# Reading an antibody interface on a bacterial glutathione S-transferase

The starting design was an antibody Fv lying along a helix of the target, a bacterial glutathione S-transferase (possibly just one domain of it).

Target: MIAPRLEDCVNDLCPITRRPVSPDALTYYKGKVVGFADRQARDTFLAAMLAFETAIQPPPEVRYSMPLKKRQKELEAA

Starting design: VH: EVQLQQSGAELVRPGASVKLSCKASGYTFTSAAMHWVKQTPVHGLEWIGAIVPEFNFAVYNQKFKGKATLTADISSTTAYMELRSLTSEDSAVYFCISYSPATGIDYWGQGTTLTVSS VL: DIVMTQSPSSLAVSAGEKVTLSCKSSQSLYYEELQQNLLAWYQQKPGLSPTLLIYWASNRHSGVPDRFTGSGSGTDFTLTITSVQAEDLAVYYCKQSISGFTFGGGTKLEIK

Predicted complex (target, then binder):
């Protein structure tokens, strides 16, 4: 595991607080180093990001393949 | 020391609503998500949903949409879960869980027992 | 949905024996942004809340004895207890946290 470095950081200002990025508050995101004003802002970002990614997952019934539709039809015919 | 203090046991009638609370201390409340989990002998541990207090953003297990509503009050560092239209199927122990992806560490409340009985 | 499958469902061993508990997920638990497997292990003693043993698949939480070891990656994970003690009587759960939480069905450990 490689620690993120400030020289690789893509942003100058924390997206949460709009204050300057701190070297103590870096993380990877989509293969890039992004930075925050403090560790609290970084941790808040990670909590929100993971929650949002969970929220946009497809519902359980969305990607049952064609078998789900076929299976539903079979149950109705029985 | 991180502590999650949950509200006391509840005995309620079918059709009612209940609001369970989870008071957090010992960490920055806005830096972690608060999750809620139901435990029963039949279904084990089931995830209900989570709230990110900083953004008032809640995400739910599809099974519990319409049953549970998650809220948080930053000023009192307290998370809430309201359960509506209660039935005997809602009888369970409910846990709040503070989880930070930044550390991978979580902390559990002591649990609240809800009994729904005629 | 991510399915978490634990085995065995229960076992009984003598104190001092080594046990190995299995947890398998239906999808990879590797989260690229954190470069970690978002898999945790918990111990739940009767009447108590679960307590965290292992996070990120292999990291021991503070205060957890060395005899508890987490290993594995991707979809296959293992909790090993190298010298079971009487106080280890509990149900052990694994949990994914990459998409909400999903817990395994648990493994009940009994001491003969």
């Amino acid at each position: 595991m490689i620690a993120p470095r400030l020289e690789d950081c893509v942003n100058d200002l924390c997206p949460i607080t709009r204050r300057p990025v701190s070297p103590d508050a870096l993380t990877y995101y989509k293969g890039k180093v992004v930075g925050f004003a403090d560790r609290q802002a970084r941790d808040t970002f990670l909590a929100a990001m993971l929650a949002f990614e969970t929220a946009i997952q497809p519902p359980p019934e969305v990607r049952y393949s064609m078998p789900l539709k076929k299976r539903q039809k079979e149950l109705e015919a029985a | 020391e991180v502590q999650l203090q949950q509200s006391g046991a509840e005995l309620v009638r079918p059709g009612a609503s209940v609001k369970l609370s989870c008071k957090a201390s010992g960490y920055t409340f806005t830096s972690a998500a608060m999750h809620w989990v139901k435990q029963t002998p039949v279904h084990g541990l089931e995830w209900i949903g989570a709230i990110v207090p900083e953004f008032n953003f809640a995400v739910y297990n599809q099974k519990f949409k319409g049953k549970a509503t998650l809220t948080a009050d930053i000023s009192s560092t307290t998370a809430y879960m309201e359960l509506r239209s209660l039935t005997s199927e809602d009888s369970a122990v409910y846990f709040c869980i503070s989880y930070s992806p930044a550390t991978g560490i979580d902390y559990w409340g002591q649990g609240t027992t809800l009994t729904v009985s005629s | 949905d991510i399915v978490m499958t634990q085995s065995p469902s229960s076992l009984a061993v003598s104190a001092g024996e080594k046990v190995t508990l299995s947890c398998k997920s239906s999808q990879s638990l590797y989260y690229e942004e954190l470069q970690q497997n978002l898999l945790a292990w918990y111990q739940q003693k009767p009447g108590l809340s679960p307590t965290l043993l292992i996070y990120w698949a292999s990291n021991r939480h503070s205060g957890v004895p060395d005899r508890f070891t987490g290993s594995g990656s991707g979809t296959d994970f293992t909790l090993t207890i190298t010298s079971v003690q009487a106080e280890d009587l509990a149900v052990y759960y694994c949990k994914q946290s990459i998409s909400g939480f999903t817990f395994g069905g648990g493994t009940k450990l009994e001491i003969k």

All structures and binding changes here came from computational modeling of the interface, and none was measured. HC and LC mark the antibody's heavy and light chains, and residues without either label belong to the target. Numbering runs sequentially along each chain, with no antibody scheme applied.

The HC loops followed the helix from Gln40 to Ala55, with CDR-H2 covering Thr44, Ala48, Ala51 and Phe52. CDR-L1 met Leu46, Met49, Leu50 and Glu53, while CDR-L3 reached Thr54. Each variant was built on, and compared with, the best design so far, called the parent sequence.

## 1. HC 59 and LC 31

With glutamine in place of HC Val59 and asparagine in place of LC Tyr31, predicted affinity came out far behind the parent sequence. The valine had rested against Thr54 and Ala55, and the tyrosine had covered Met49 and Leu50 while hydrogen-bonding to Glu53. The variant could not be placed reliably on the target. Both amides gave up hydrophobic surface, so either might have been responsible.

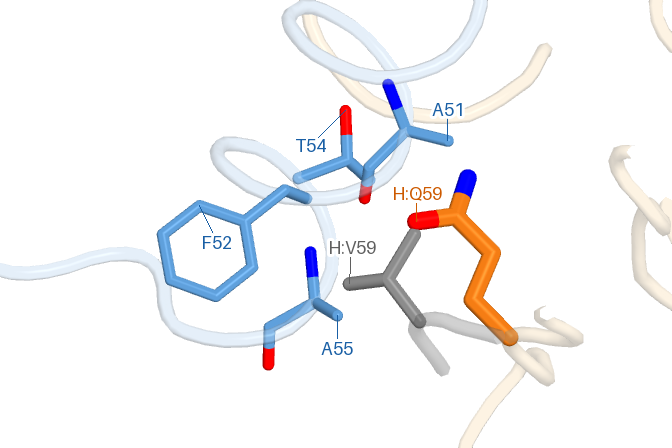
Glutamine in place of HC Val59 near Ala51, Thr54 and Ala55, with the old side chain gray, the new one orange and target residues blue. Only one of the repeated predictions is pictured each time, with dashes for its possible hydrogen bonds; some don't hold up in repeat predictions, and the text doesn't count them.

## 2. LC 100

The modeled complex suggested that serine in place of LC Gly100 greatly loosened binding. This CDR-L3 glycine had made a backbone hydrogen bond to Thr54, and no dependable binding position remained. Glycine permits close approach and unusual backbone angles, and the loop may have needed one or both.

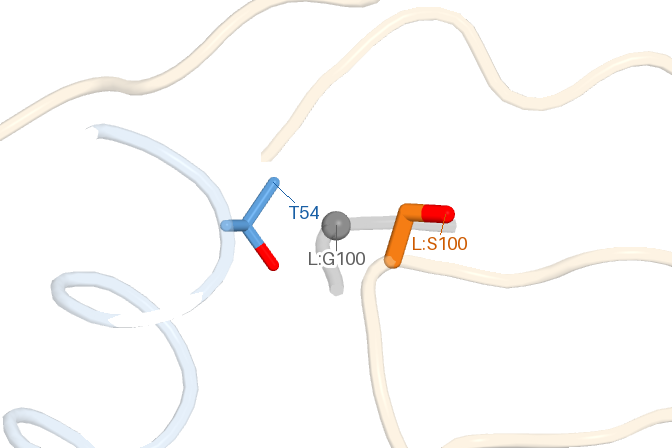
Serine in place of LC Gly100, beside Thr54.

## 3. HC 57 and LC 100

Leucine in place of HC Phe57, with aspartate in place of LC Gly100, was likely very detrimental to binding. The phenylalanine had lain across Ala51, Phe52 and Ala55; the variant's contacts were uncertain. Losing the glycine could have been enough, so leucine's own effect stayed unknown.

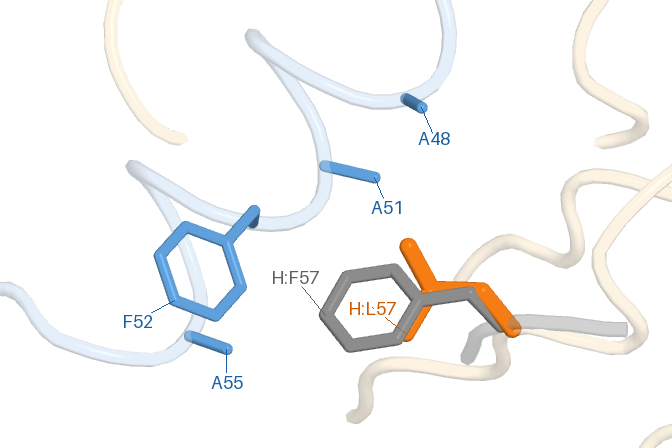
Leucine in place of HC Phe57, near Ala51, Phe52 and Ala55.

## 4. LC 97 and LC 100

With tyrosine in place of LC Ser97 and serine in place of LC Gly100, the predicted interaction was greatly weakened. LC Ser97 had only grazed Leu50. No trustworthy complex emerged, so the tyrosine evidently did not rescue the glycine mutation.

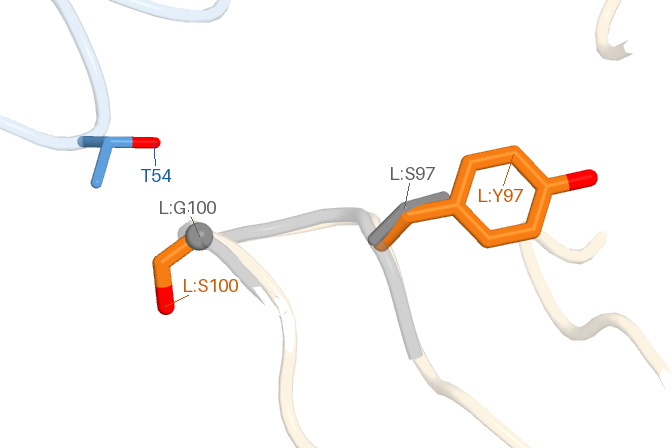
Tyrosine in place of LC Ser97 and serine in place of LC Gly100, with Thr54.

## 5. HC 31 and LC 34

Tyrosine in place of HC Ser31 and glutamine in place of LC Leu34 put computed affinity far behind. The serine had skimmed Gln40, Asp43, Thr44 and Ala47, while the leucine had packed against Leu46. The new arrangement was unresolved, leaving crowding by the ring and loss of a hydrophobic pairing as possible causes.

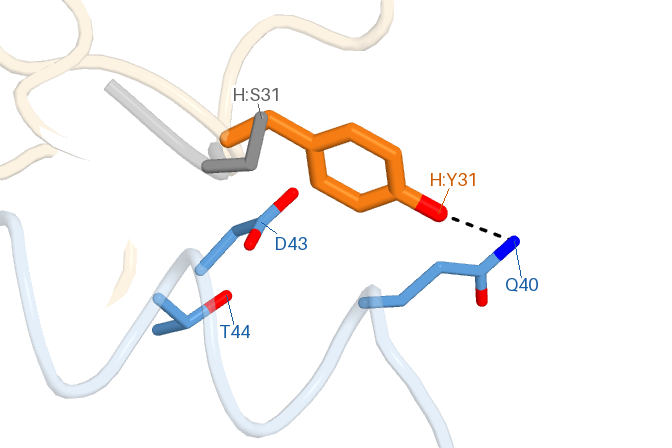
Tyrosine in place of HC Ser31, near Gln40, Asp43 and Thr44.

## 6. HC 32 and HC 55

Modeling suggested that tyrosines in place of HC Ala32 and HC Phe55 loosened binding sharply. The alanine had sat just within reach of Ala47, and the phenylalanine against Thr44 and Ala48. The variant found no convincing fit, perhaps because there was little room for added bulk.

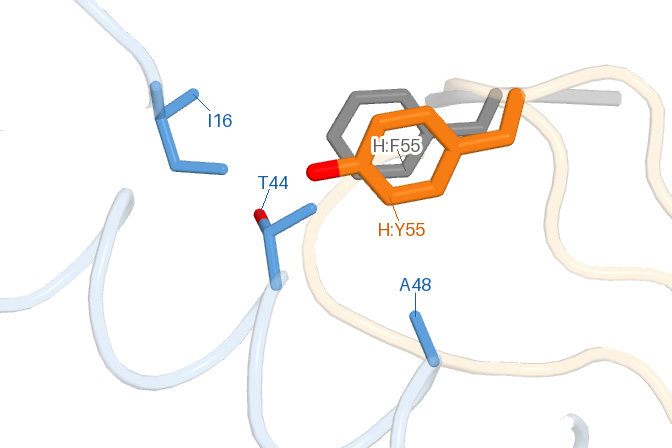
Tyrosine in place of HC Phe55, near Ile16, Thr44 and Ala48.

## 7. HC 32 and HC 57

Valine in place of HC Ala32, with glutamate in place of HC Phe57, was expected to be highly detrimental to binding. Again the placement was unreliable. A carboxylate is a poor partner for nonpolar Ala51, Phe52 and Ala55, although the valine could also have crowded Ala47.

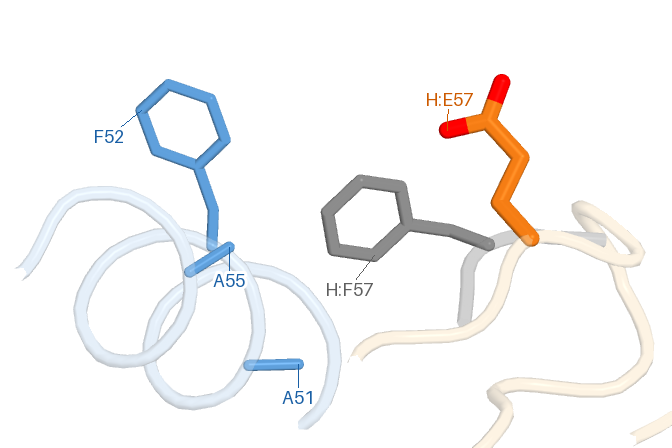
Glutamate in place of HC Phe57, near Ala51, Phe52 and Ala55.

## 8. HC 55 and HC 99

With tyrosine in place of HC Phe55 and asparagine in place of HC Tyr99, the modeled interaction was much weaker. HC Tyr99 had only brushed Leu50 but may have supported CDR-H3. No credible complex showed what changed. Tyrosine at HC 55 had now fared badly twice, though never alone.

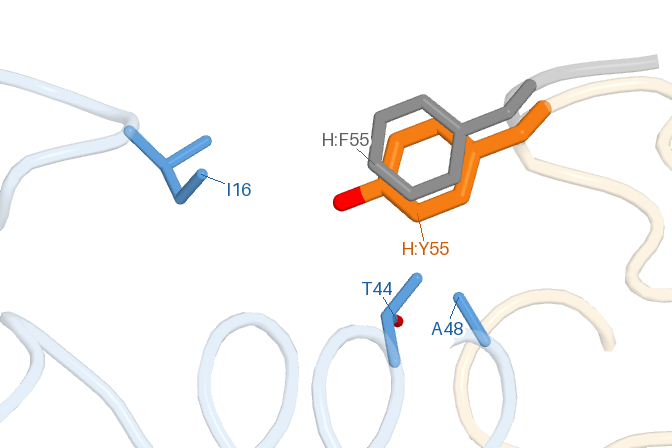
Tyrosine in place of HC Phe55, with Ile16, Thr44 and Ala48.

## 9. HC 33 and LC 99

With serine in place of HC Ala33 and isoleucine in place of LC Ser99, predicted affinity came out ahead. HC 33 kept its marginal contact with Ala47, whereas LC 99 went from grazing Thr54 and Gln57 to packing against both. LC Glu33 also no longer sat close to the like-charged Glu53. The larger nonpolar side chain plausibly filled a gap, though it was not tested alone. Both mutations entered the parent sequence.

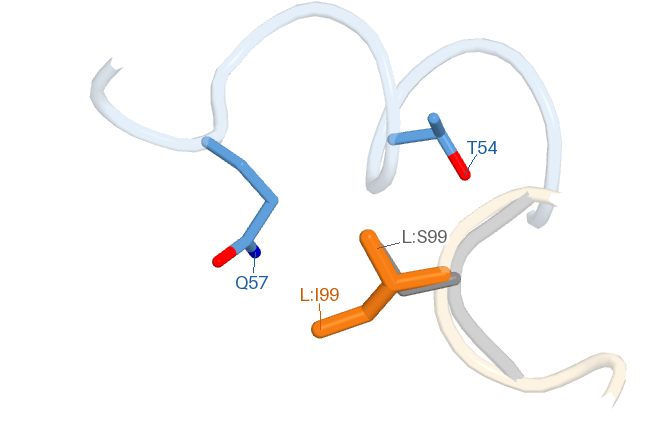
Isoleucine in place of LC Ser99, beside Thr54 and Gln57.

## 10. HC 59

The modeled complex suggested that methionine in place of HC Val59 loosened binding greatly. Valine now touched Ala51, Thr54 and Ala55, and methionine missed the last. Farther away, CDR-L1 gained contact with Met1 but lost its hold on Tyr28 and the Ile2 backbone. A long, flexible side chain apparently suited this site less than a compact, branched one.

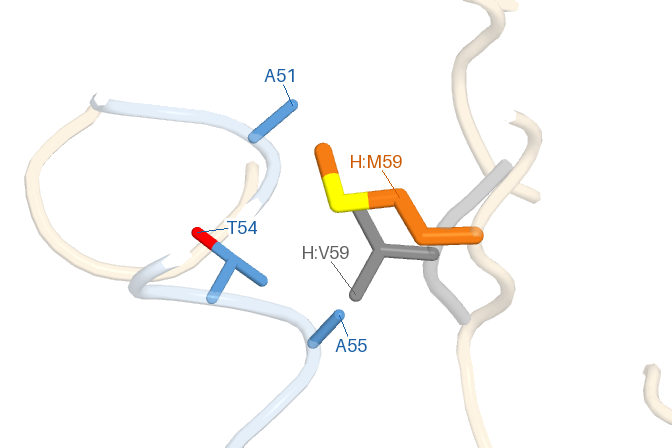
Methionine in place of HC Val59, near Ala51, Thr54 and Ala55.

## 11. HC 52 and LC 31

Leucine in place of HC Val52, with phenylalanine in place of LC Tyr31, was likely very harmful to binding. Leucine reached beyond Ala48 to Ala47 and Ala51, but HC Glu54 lost Thr44 and HC Phe55 lost Ala48, as though the loop had been pushed off. Phenylalanine kept Met49 and Leu50 but lacked the hydroxyl that had bonded to Glu53.

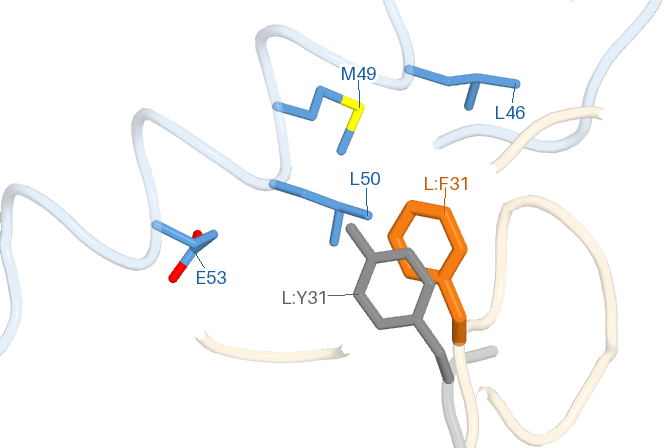
Phenylalanine in place of LC Tyr31, near Met49, Leu50 and Glu53.

## 12. LC 31 and LC 99

With phenylalanine in place of LC Tyr31 and serine in place of LC Ile99, the computed interaction was weakened. The Glu53 hydrogen bond vanished again, and serine scarcely reached Thr54 and Gln57. CDR-L1 also lost contacts with Leu46 and Tyr28. Either mutation could have contributed.

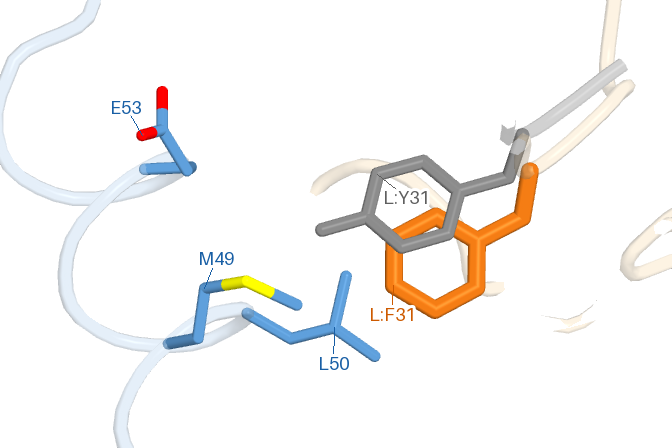
Phenylalanine in place of LC Tyr31, with Met49, Leu50 and Glu53.

## 13. LC 35

Lysine in place of LC Gln35 left predicted affinity behind the parent sequence. Glutamine had hydrogen-bonded to the Ile2 backbone and leaned on Tyr28, while lysine made no lasting contact. A neutral amide, able to donate and accept hydrogen bonds, seemed the better match.

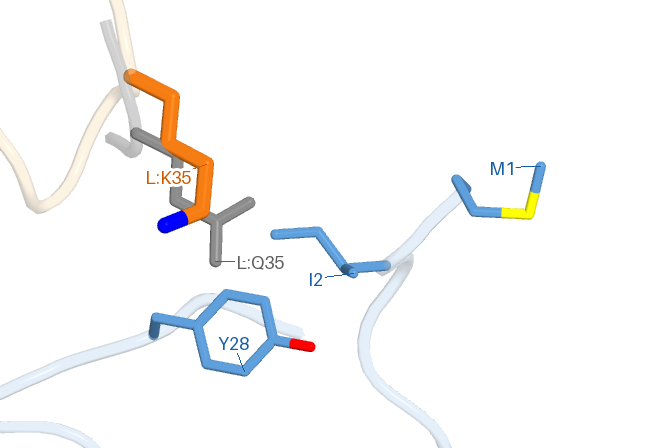
Lysine in place of LC Gln35, near Met1, Ile2 and Tyr28.

## 14. LC 38

Modeling suggested that methionine in place of LC Leu38 loosened binding. Packing against Leu50 dwindled to a light touch, and other LC residues lost contacts with Met1, Tyr28 and Thr54. The branched leucine may have helped position the surrounding loops.

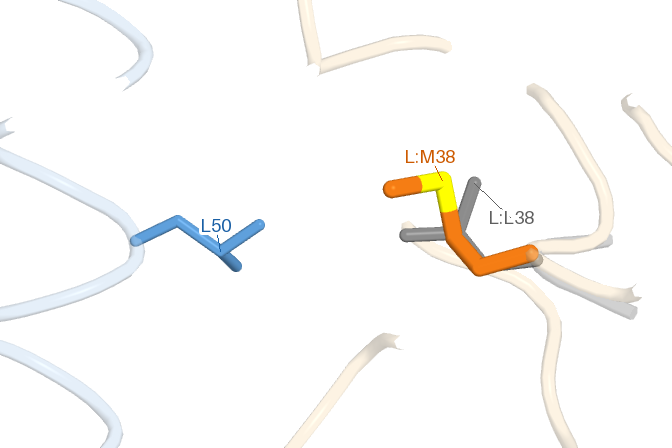
Methionine in place of LC Leu38, beside Leu50.

## 15. HC 54

Tyrosine in place of HC Glu54 was likely beneficial for binding. Glutamate had packed only against Thr44, while tyrosine kept that contact and reached Ile16 in a target loop. The broad ring probably covered nonpolar surface that a carboxylate could not use. It joined the parent sequence.

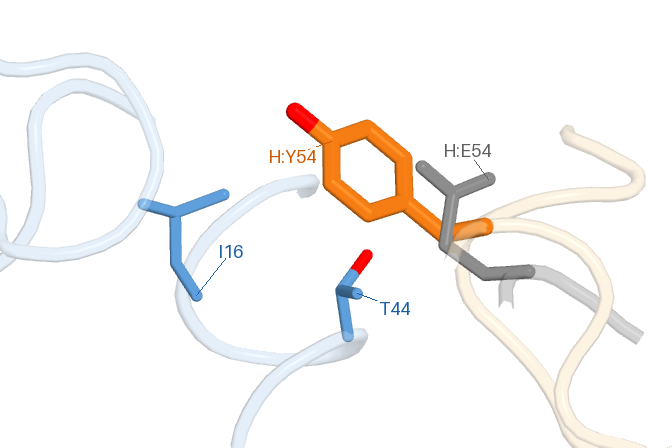
Tyrosine in place of HC Glu54, near Ile16 and Thr44.

## 16. HC 54 and LC 35

With leucine in place of HC Tyr54 and aspartate in place of LC Gln35, the predicted interaction was weakened. Leucine kept Thr44 but missed Ile16, suggesting that reach mattered as well as hydrophobicity. Aspartate retained glutamine's packing against Met1 and added a hydrogen bond to its backbone, but gave up Tyr28. The two effects could not be separated.

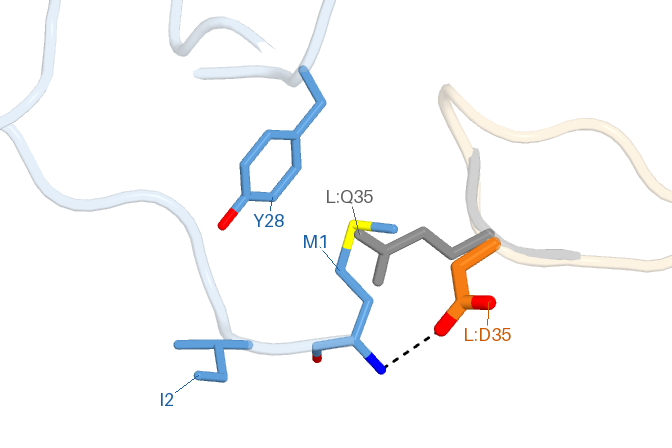
Aspartate in place of LC Gln35, near Met1, Ile2 and Tyr28.

## 17. HC 59 and LC 31

With isoleucine in place of HC Val59 and arginine in place of LC Tyr31, computed affinity came out about even. Isoleucine, branched like valine, preserved contact with Ala51, Thr54 and Ala55. Arginine formed a salt bridge with Glu53, perhaps offsetting the lost packing against Met49 and Leu50. HC Phe57 also lost Ala55, and LC Leu38 lost Leu50. Neither mutation was kept.

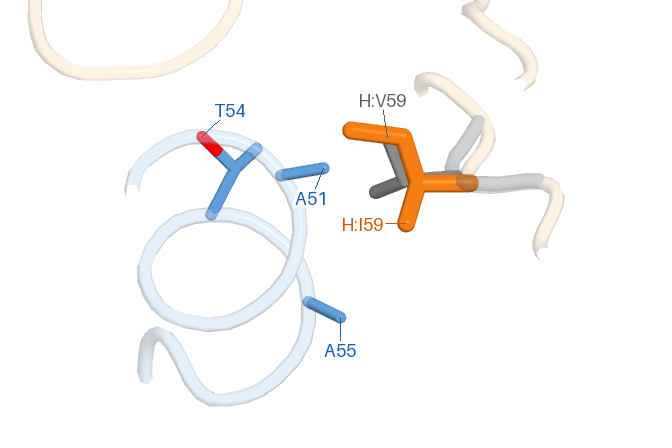
Isoleucine in place of HC Val59, near Ala51, Thr54 and Ala55.

## 18. LC 33 and LC 36

The modeled complex suggested that aspartate in place of LC Glu33, with arginine in place of LC Gln36, tightened binding. The shorter acid gave up Met49, stayed against Tyr28 and Tyr29, and hydrogen-bonded to the backbone of Lys30 and Gly31. Arginine packed against Met1, which glutamine had only grazed. LC Gln35 gained packing on Ile2, while LC Leu38 lost Leu50. Together the mutations appeared to secure CDR-L1 beside the helix, and both were kept.

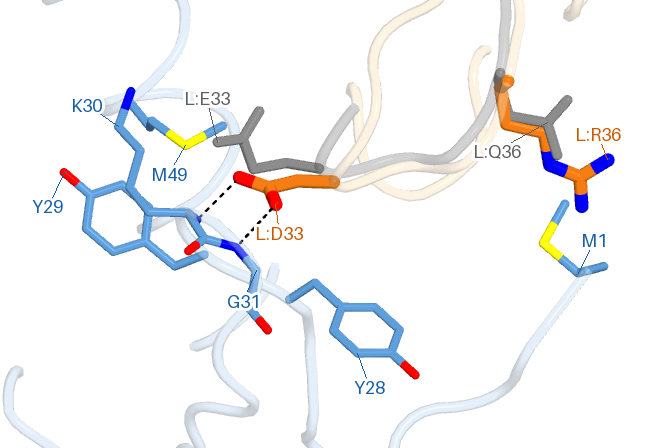
Aspartate in place of LC Glu33 and arginine in place of LC Gln36, with Met1, Tyr28, Tyr29, Lys30 and Gly31.

## What this target wants from a binder

Variant 18 was the best overall, with a confidently modeled interface and far better predicted binding than the start. It carried HC Ser33, HC Tyr54, LC Asp33, LC Arg36 and LC Ile99.

Final design: VH: EVQLQQSGAELVRPGASVKLSCKASGYTFTSASMHWVKQTPVHGLEWIGAIVPYFNFAVYNQKFKGKATLTADISSTTAYMELRSLTSEDSAVYFCISYSPATGIDYWGQGTTLTVSS VL: DIVMTQSPSSLAVSAGEKVTLSCKSSQSLYYEDLQRNLLAWYQQKPGLSPTLLIYWASNRHSGVPDRFTGSGSGTDFTLTITSVQAEDLAVYYCKQSIIGFTFGGGTKLEIK

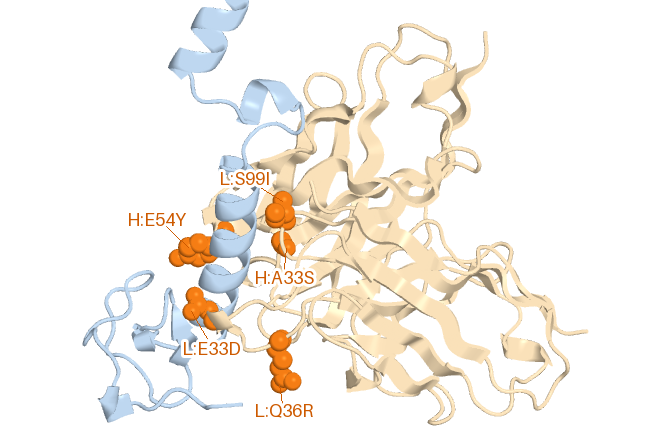
The whole final complex, with the target pale blue, the binder pale orange and side chains that differ from the start as orange spheres.

Along the helix, the predictions favored keeping the close nonpolar fit of HC Val52, HC Phe55, HC Phe57, HC Pro101 and LC Leu34, with a compact, branched residue at HC 59. They favored glycine at LC 100 beside Thr54, and a polar partner for Glu53 at LC 31, either tyrosine or possibly arginine.

Predicted gains came at the edges: an aromatic ring at HC 54 reaching Ile16 and, in paired mutations, a branched hydrophobe at LC 99 and a short acid at LC 33 with arginine at LC 36. A neutral amide was favored at LC 35.

The predictions argued against replacing LC Gly100, using methionine at HC 59 or LC 38, or putting lysine at LC 35. Less certainly, since those mutations came in pairs, they discouraged added bulk or charge against the helix's alanine-rich face.